# Substitutions in a nanobody against a ParB-like nuclease domain

The target is a ParB-like nuclease domain from Pseudomonadota: MIKPMITQIFQSVGATLNPESPPLISCQKHLDMNVVRNKMAHFQVFVVRVHDVELRGKRYWLVVDGHHNLAAALLSGKPIKWKEPPRKYQNIMKKYTASELEHFLIQNVTDSPHFYVATGRTVMELL

The starting nanobody, numbered sequentially along its chain, is: QVQLQESGGGLVQPGGSLRLSCAASGTIVELSTMGWYRQAPGKERELVASILNDRFIAYAESVEGRFTISRDNVKNTLYLQMNSLKPEDTAMYYCRDNIKGSWGQGTQVTVSS

Computed backbone of the complex, before any changes:
Amino acid sequence: MIKPMITQIFQSVGATLNPESPPLISCQKHLDMNVVRNKMAHFQVFVVRVHDVELRGKRYWLVVDGHHNLAAALLSGKPIKWKEPPRKYQNIMKKYTASELEHFLIQNVTDSPHFYVATGRTVMELL
Amino acid sequence: QVQLQESGGGLVQPGGSLRLSCAASGTIVELSTMGWYRQAPGKERELVASILNDRFIAYAESVEGRFTISRDNVKNTLYLQMNSLKPEDTAMYYCRDNIKGSWGQGTQVTVSS
């Protein structure tokens, strides 16, 4: 079940990630560094879209869009504007029960097991 | 809580080299995003070099090929090797933990005859 996510604009002084948010996780490790460098040169704020979801009893922010923006923000130390998933993604996810959604999200990774963005370590409880 | 302390700045002639160090104390700085920034008089603070985990490194165009960022996770120390220094590199250099937003106090680099 997908609950509507309130768009959260977080700009802590100096921090790129809010320590009070759910852990940020991703399953995409491959990035085109030419794209990342171009974004670092041309933008001052980076949009990253996350699915605020509970998986196996724990709450996460799962990156669903803006992986290159995220890397650009982290490498440049510039702020992130956090947004809900794209509408098309939300409409697709509404078709799943909570159990089906959990299974889908845990099994459908891009190019790596889920990892914590802040540390790069694998989210062992989601393997 | 991470505390950052830069060292290795100084006065150097054009064409010279310096190696900056950023010692991190407190919680381990494994696989985080760290960066070197600089601020010249009358200018905005700018990114010089950054490293994300062990996989991605970015350099400002003005320093690429001359500066090298590296990290020693055993010593919890971030380095910036600066070669072929130019007067334009004169600035206060800062180390930063980009995840948590922690800054060091800075170390002055002055490139002058």

All structures and binding outcomes here are computed predictions, not measurements.

## 1. N98S

In the starting nanobody, our first reference, CDR3's Asn98 hydrogen-bonds to target Thr16 and the Leu74 and Leu75 backbone, and touches Gly77. Does N98S cost us any binding?

Yes, predicted binding falls sharply, and no reliable complex emerges. Serine is probably too short to reach the backbone groups that asparagine's amide serves.

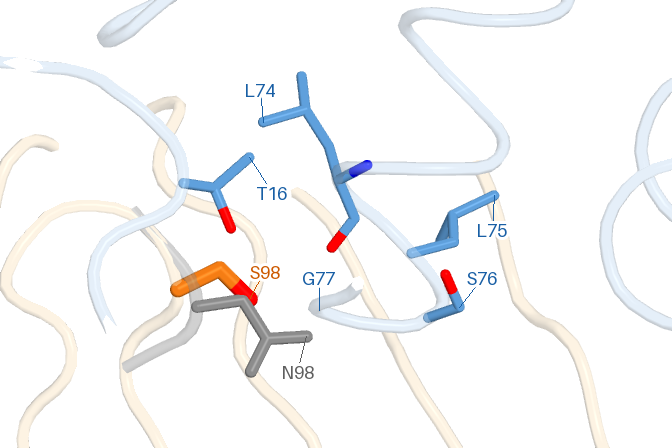
N98S on the reference pose, with the old side chain gray, the new one orange, and target Thr16 and Leu74 to Gly77 blue. Each close-up shows one of several predicted models, with close polar atoms joined by dashes; the description keeps to bonds found in a majority of the models.

## 2. R55K/G101D

Binder Arg55 grazes target Lys29, while binder Gly101 brushes target Gly14 and Ala15. Would R55K/G101D tighten or loosen the grip?

It loosens the modelled grip greatly, leaving the nanobody's placement uncertain. Such faint contacts do not explain this, although losing a flexible glycine might distort CDR3.

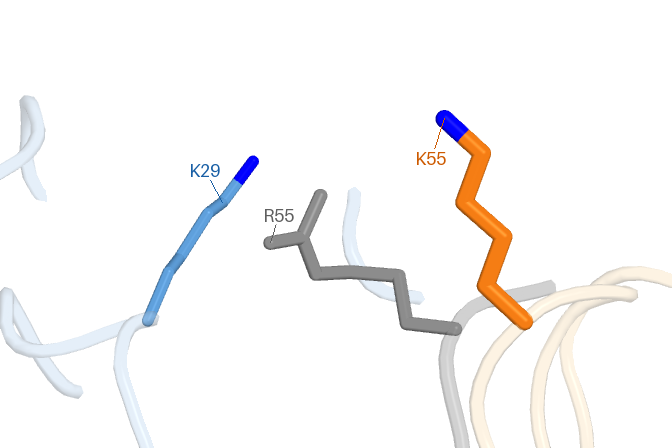
R55K on the reference pose, beside target Lys29.

## 3. R96Y

Binder Arg96 hydrogen-bonds to the backbone of target Gly14 and Gly77. Does R96Y show enhanced affinity over the reference?

No, predicted affinity is much diminished, with no dependable binding mode. A rigid tyrosine presumably cannot bridge two target loops as arginine's long, donor-rich side chain does.

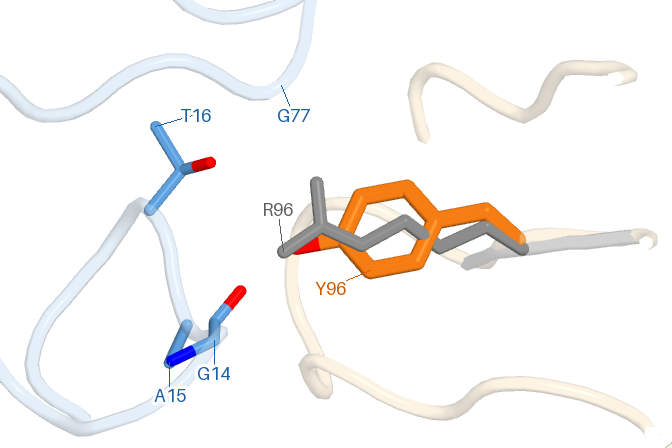
R96Y on the reference pose, near target Gly14, Thr16 and Gly77.

## 4. N53L/F56V

In CDR2, Asn53 skims target Val117, Thr119 and Gly120, and Phe56 lies against target Leu31 and Met33. Is N53L/F56V good or bad for binding?

Very bad, by prediction. Binder Leu53 skims only Gly120, and Val56 keeps Met33 but loses Leu31. Binder Ser32 gains a backbone bond with target Ala118, while binder Ile99 loses one with Thr16. Reduced aromatic packing may matter, but neither substitution is isolated.

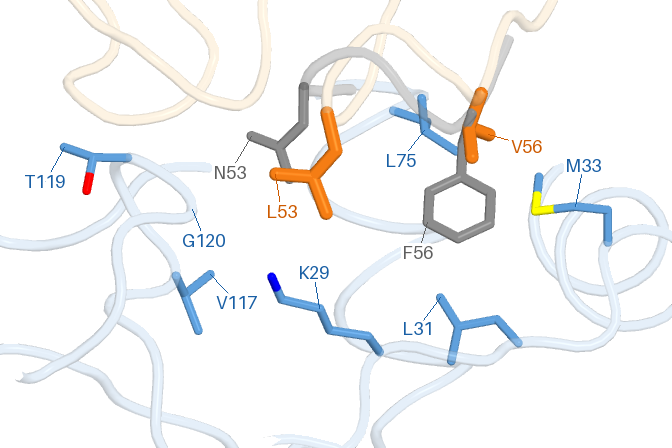
N53L/F56V with target Leu31, Met33 and Gly120.

## 5. S50F/R55E

Binder Ser50 nestles against target Leu75 and hydrogen-bonds to its backbone; binder Arg55 just reaches target Lys29. What does S50F/R55E do to binding?

It severely impairs computed binding, and no clear docking arrangement remains. Phenylalanine may crowd the site while removing a bonding hydroxyl, though the charge reversal could contribute.

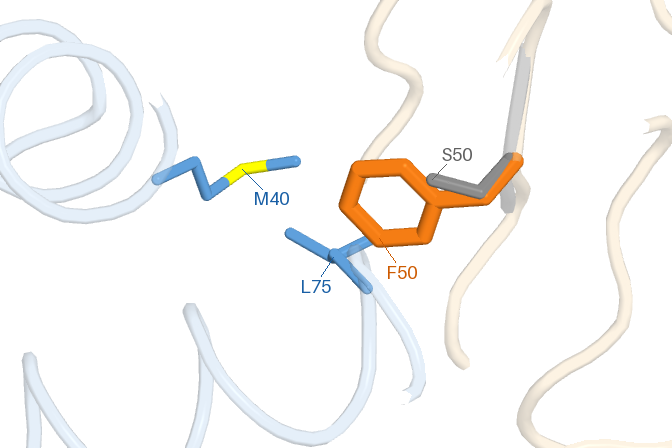
S50F on the reference pose, with target Met40 and Leu75.

## 6. F56Y/K100R

Binder Phe56 covers target Leu31 and Met33, and binder Lys100 brushes target Ala15. Does F56Y/K100R cost us anything?

No, it gains predicted binding and becomes the reference. Tyr56 keeps the packing and adds a hydrogen bond to the target's Lys29 backbone, while Arg100 makes no lasting contact. Binder Glu30 picks up target Thr119, and binder Ile99 loses its backbone bond with Thr16. The new hydroxyl is a plausible cause, though the substitutions come together.

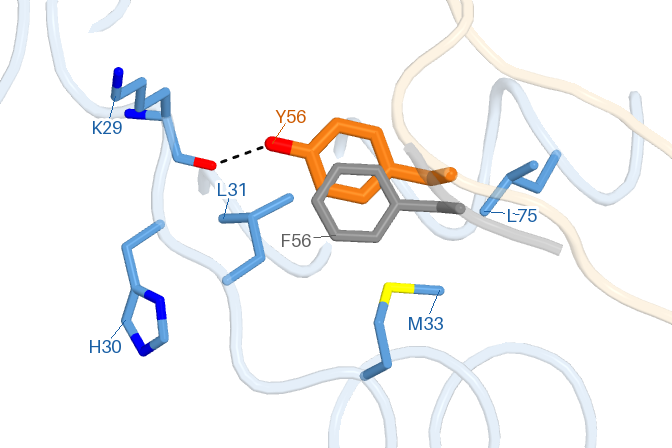
F56Y with target Lys29, Leu31 and Met33.

## 7. S50N/R96S

Binder Ser50 and Arg96 hydrogen-bond to the target backbone at Leu75 and Gly14, respectively. Would S50N/R96S tighten or loosen the grip?

The expected grip is far looser, with no trustworthy complex to inspect. Asparagine may be too large at 50, serine too short at 96, or both.

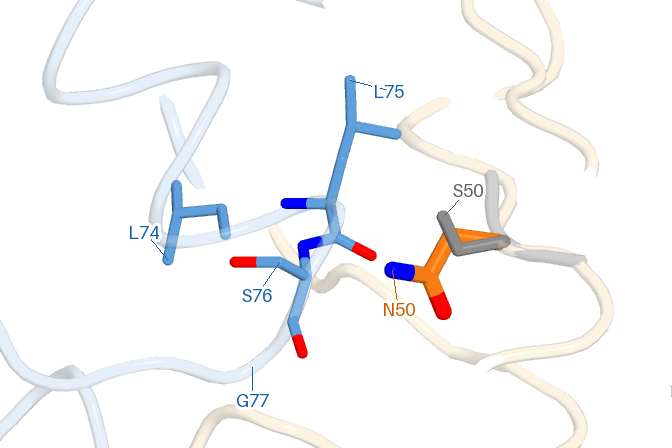
S50N on the reference pose, beside target Leu74 to Gly77.

## 8. R55P

Binder Arg55 has only a glancing contact with target Lys29. Does R55P enhance affinity?

No, modelled affinity is diminished. Pro55 has no persistent target contact. So little contact is lost that proline's constraint on the CDR2 backbone seems the likelier cause.

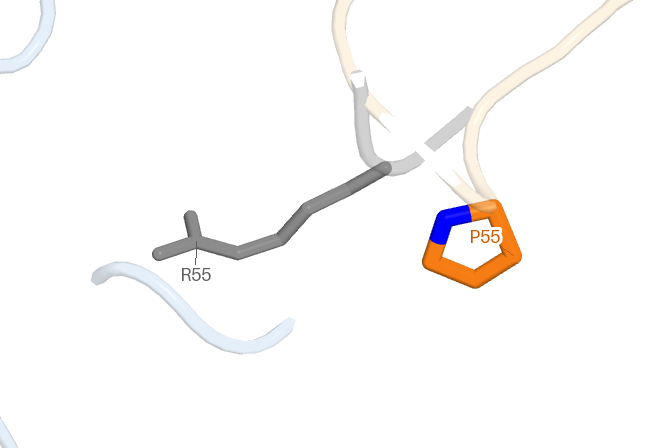
R55P, with the old binder laid onto the new pose and no target residue close enough to draw.

## 9. A58V

Ala58, in the binder's CDR2, rests against Met40 on a target helix. Is A58V good or bad for binding?

Good, the prediction says, and this variant becomes the reference. Val58 reaches both Met40 and Leu75 of the target, and binder Thr33 gains a hydrogen bond to the target's Leu74 backbone. Valine's extra methyl groups probably fill spare hydrophobic space.

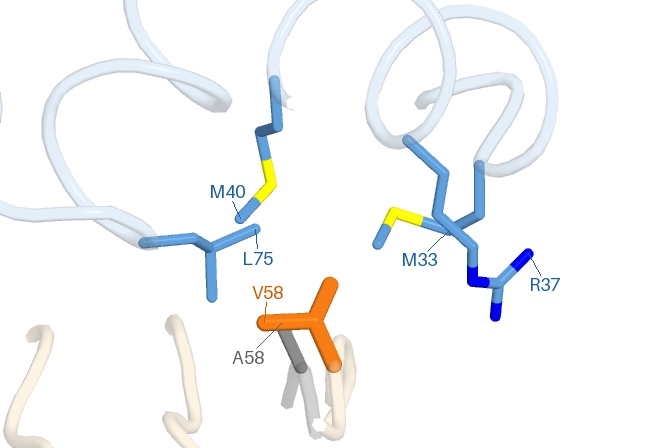
A58V among target Met33, Arg37, Met40 and Leu75.

## 10. L52M/N98K

Binder Leu52 sits against target Ala71 and Leu75, while binder Asn98 bonds to target Thr16 and the Leu74 backbone. How does L52M/N98K affect binding?

It impairs predicted binding badly, leaving no credible bound arrangement. Long, charged lysine may fit poorly where asparagine's amide sits, in keeping with the sensitivity to N98S. Methionine's share is unknown.

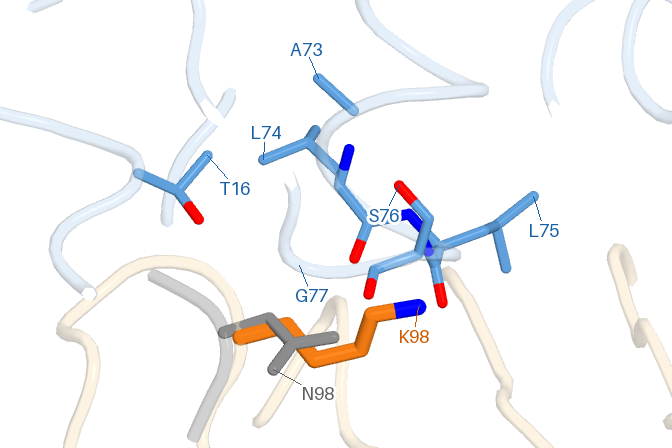
N98K on the reference pose, near target Thr16, Leu74 and Gly77.

## 11. Y56V/N98S

Binder Tyr56 now bonds to the backbone of target Lys29 and Leu31, and binder Asn98 to that of Leu74. Does Y56V/N98S carry a cost?

Yes, much of the computed binding is lost, and the interface is unresolved. N98S alone harms the starting design and could suffice here, so valine's effect cannot be separated.

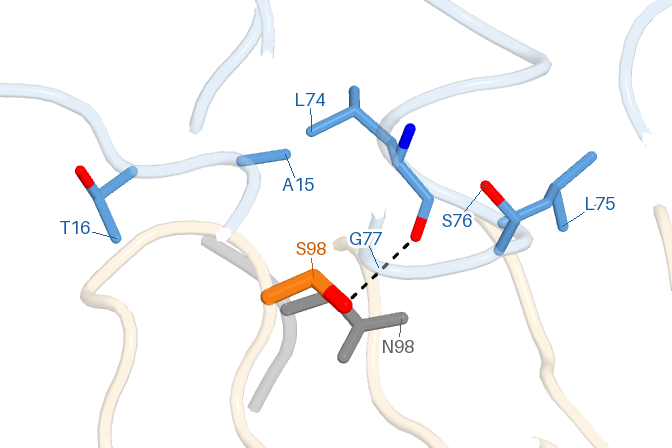
N98S with target Ala15, Thr16 and Leu74 to Gly77.

## 12. L52N/Y56E

Binder Leu52 covers target Ala71 and Leu75, and binder Tyr56 covers target Leu31 and Met33. Would L52N/Y56E tighten or loosen the hold?

It loosens the predicted hold drastically, and the nanobody finds no convincing position. An amide and a carboxylate are probably costly to strip of water against this nonpolar surface.

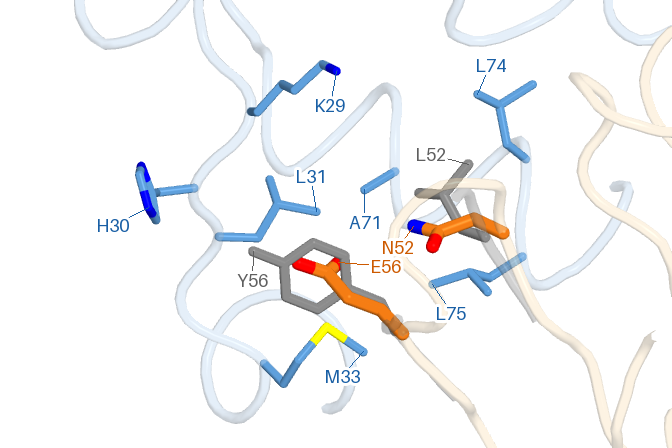
L52N/Y56E on the reference pose, with target Leu31, Met33, Ala71 and Leu75.

## 13. T33L/I51V

CDR1's Thr33 touches target Leu74 and bonds to its backbone; binder Ile51 grazes target Leu75. Does T33L/I51V show higher affinity than the reference?

No, computed affinity is far lower. Leu33 contacts target Leu74 and Leu75 without the hydrogen bond, and Val51 still grazes Leu75. Binder Ile99 gains contact with Leu74, but binder Arg96 lets go of target Gly14 and Gly77. The bulkier leucine may displace CDR3.

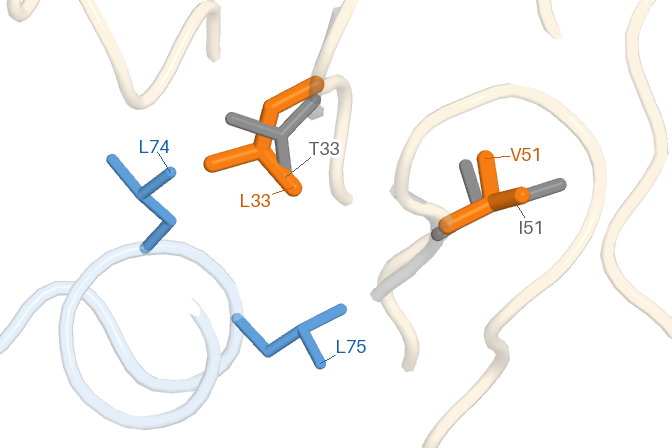
T33L/I51V beside target Leu74 and Leu75.

## 14. S32T/Y56F

Binder Ser32 bonds to the target backbone at Val117 and Ala118, as Tyr56 does at Lys29 and Leu31. Is S32T/Y56F good or bad for binding?

Very bad, as modelled. Phe56 keeps its packing but no hydrogen bonds. Thr32 bonds to target Ala118 and Thr119, losing Val117 and the backbone-to-backbone pairing. Binder Glu30, Thr33 and Arg96 also shed contacts, although Ile99 gains target Leu74. Disturbed hydrogen bonding at both sites may add up.

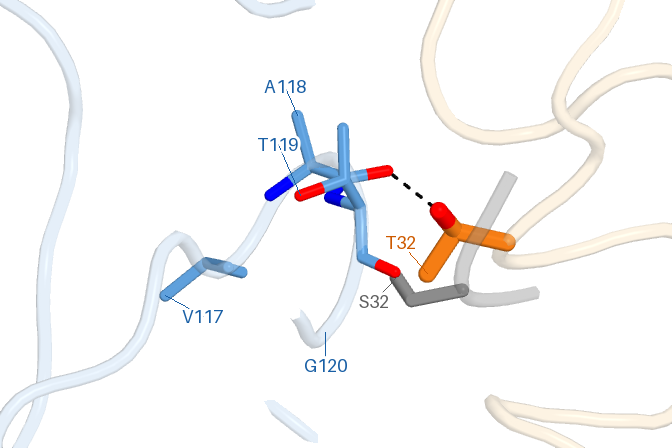
S32T beside target Val117 to Gly120.

## 15. T33F/S50L

The binder's small Thr33 and Ser50 bond to the backbone of target Leu74 and Leu75, respectively. What does T33F/S50L do to binding?

It greatly weakens predicted binding, with no well-defined complex. Both substitutions trade a hydroxyl for bulk, which probably holds the target helix away.

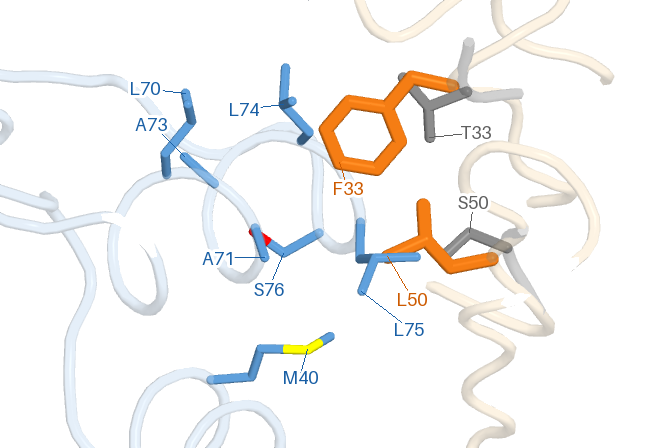
T33F/S50L on the reference pose, with target Met40, Leu74 and Leu75.

## 16. E30H/I51Y

Binder Glu30 forms a salt bridge with target Arg121 and touches Thr119; binder Ile51 hardly meets target Leu75. Does E30H/I51Y cost us binding?

Yes, the predicted loss is large, and the docking becomes uncertain. Histidine lacks the negative charge that complements Arg121, and tyrosine might also disrupt the nanobody's own packing.

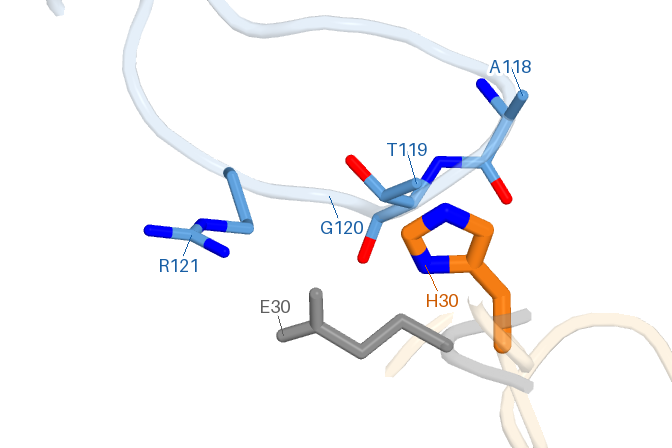
E30H on the reference pose, near target Ala118 to Arg121.

## 17. S32T/T33V

Binder Ser32 pairs with the target backbone around Ala118, and binder Thr33 bonds to it at Leu74. Would S32T/T33V tighten or loosen the grip?

It loosens the computed grip. Thr32 keeps a bond to target Ala118 but loses the backbone pairing and the Val117 bond. Val33 touches Leu74 without bonding, and binder Arg96 loses packing against target Gly14. Threonine's added methyl may hinder a close approach at 32.

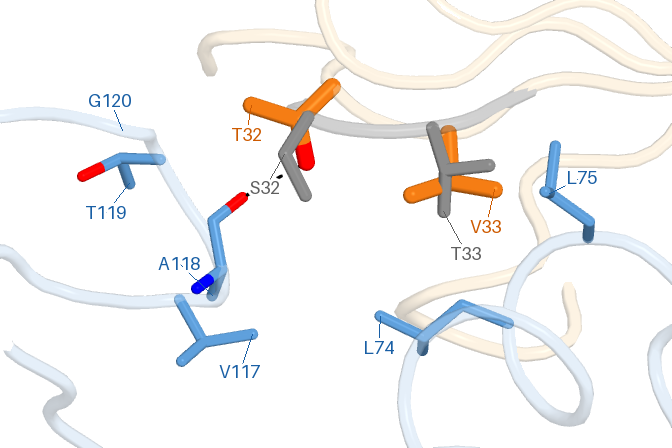
S32T/T33V with target Leu74, Val117, Ala118 and Thr119.

## 18. T33V/I99Y

Binder Thr33 holds target Leu74, while binder Ile99 lies against target Leu17 and Ala118 and pairs with Leu17's backbone. Does T33V/I99Y show enhanced affinity?

Yes, predicted affinity is enhanced, and both substitutions are kept. Val33 still touches Leu74, and Tyr99 spreads across target Leu17, Val117 and Ala118. Both positions lose their hydrogen bonds, binder Arg96 releases target Gly14, and binder Asn98 loses its bond to Thr16. Broader aromatic packing may outweigh these losses, though I99Y is not tested alone.

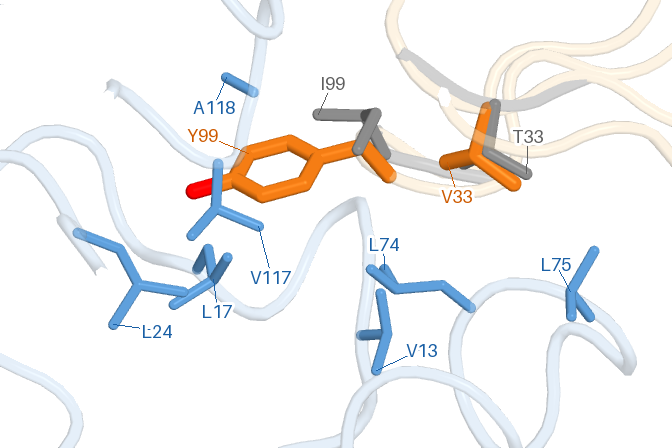
T33V/I99Y with target Leu17, Leu74, Val117 and Ala118.

## What the target asks of a binder

The best design carries T33V/F56Y/A58V/I99Y/K100R and is predicted to bind far better than the start, through a confidently modelled interface: QVQLQESGGGLVQPGGSLRLSCAASGTIVELSVMGWYRQAPGKERELVASILNDRYIVYAESVEGRFTISRDNVKNTLYLQMNSLKPEDTAMYYCRDNYRGSWGQGTQVTVSS

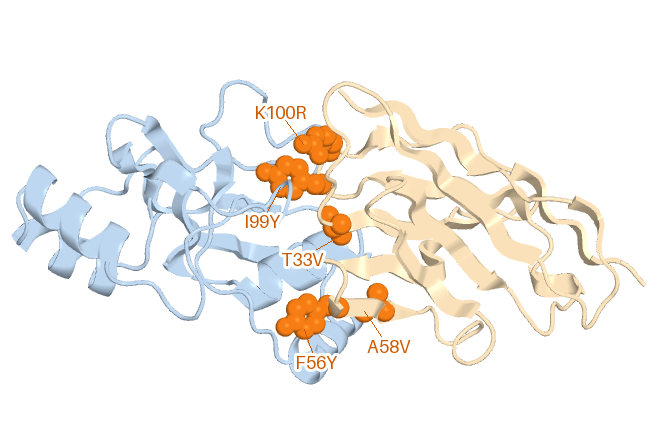
The final complex, with the target pale blue, the binder pale orange and the substituted side chains as orange spheres.

The predictions favor hydrophobic cover for the target's nonpolar side chains. Binder Val33, Leu52 and Val58 lie against the helical surface formed by Met40, Ala71, Leu74 and Leu75. Binder Tyr56 covers target Leu31 and Met33 while bonding to nearby backbone, and binder Tyr99 spans target Leu17, Val117 and Ala118. Of the retained substitutions, only A58V is shown to help by itself.

They also favor closely fitted polar groups facing exposed target backbone: binder Ser32 at Val117 and Ala118, Tyr37 at Ser76, Ser50 at Leu75, Arg96 at Gly77, and Asn98 at Leu74. An acidic binder residue at 30 complements target Arg121.

Single substitutions argue against serine at binder position 98, tyrosine at 96 and proline at 55. Less certainly, because the evidence comes from pairs, the predictions disfavor added bulk at 32, 33 and 50, a polar residue at 52, and losing the ring at 56 or the acid at 30.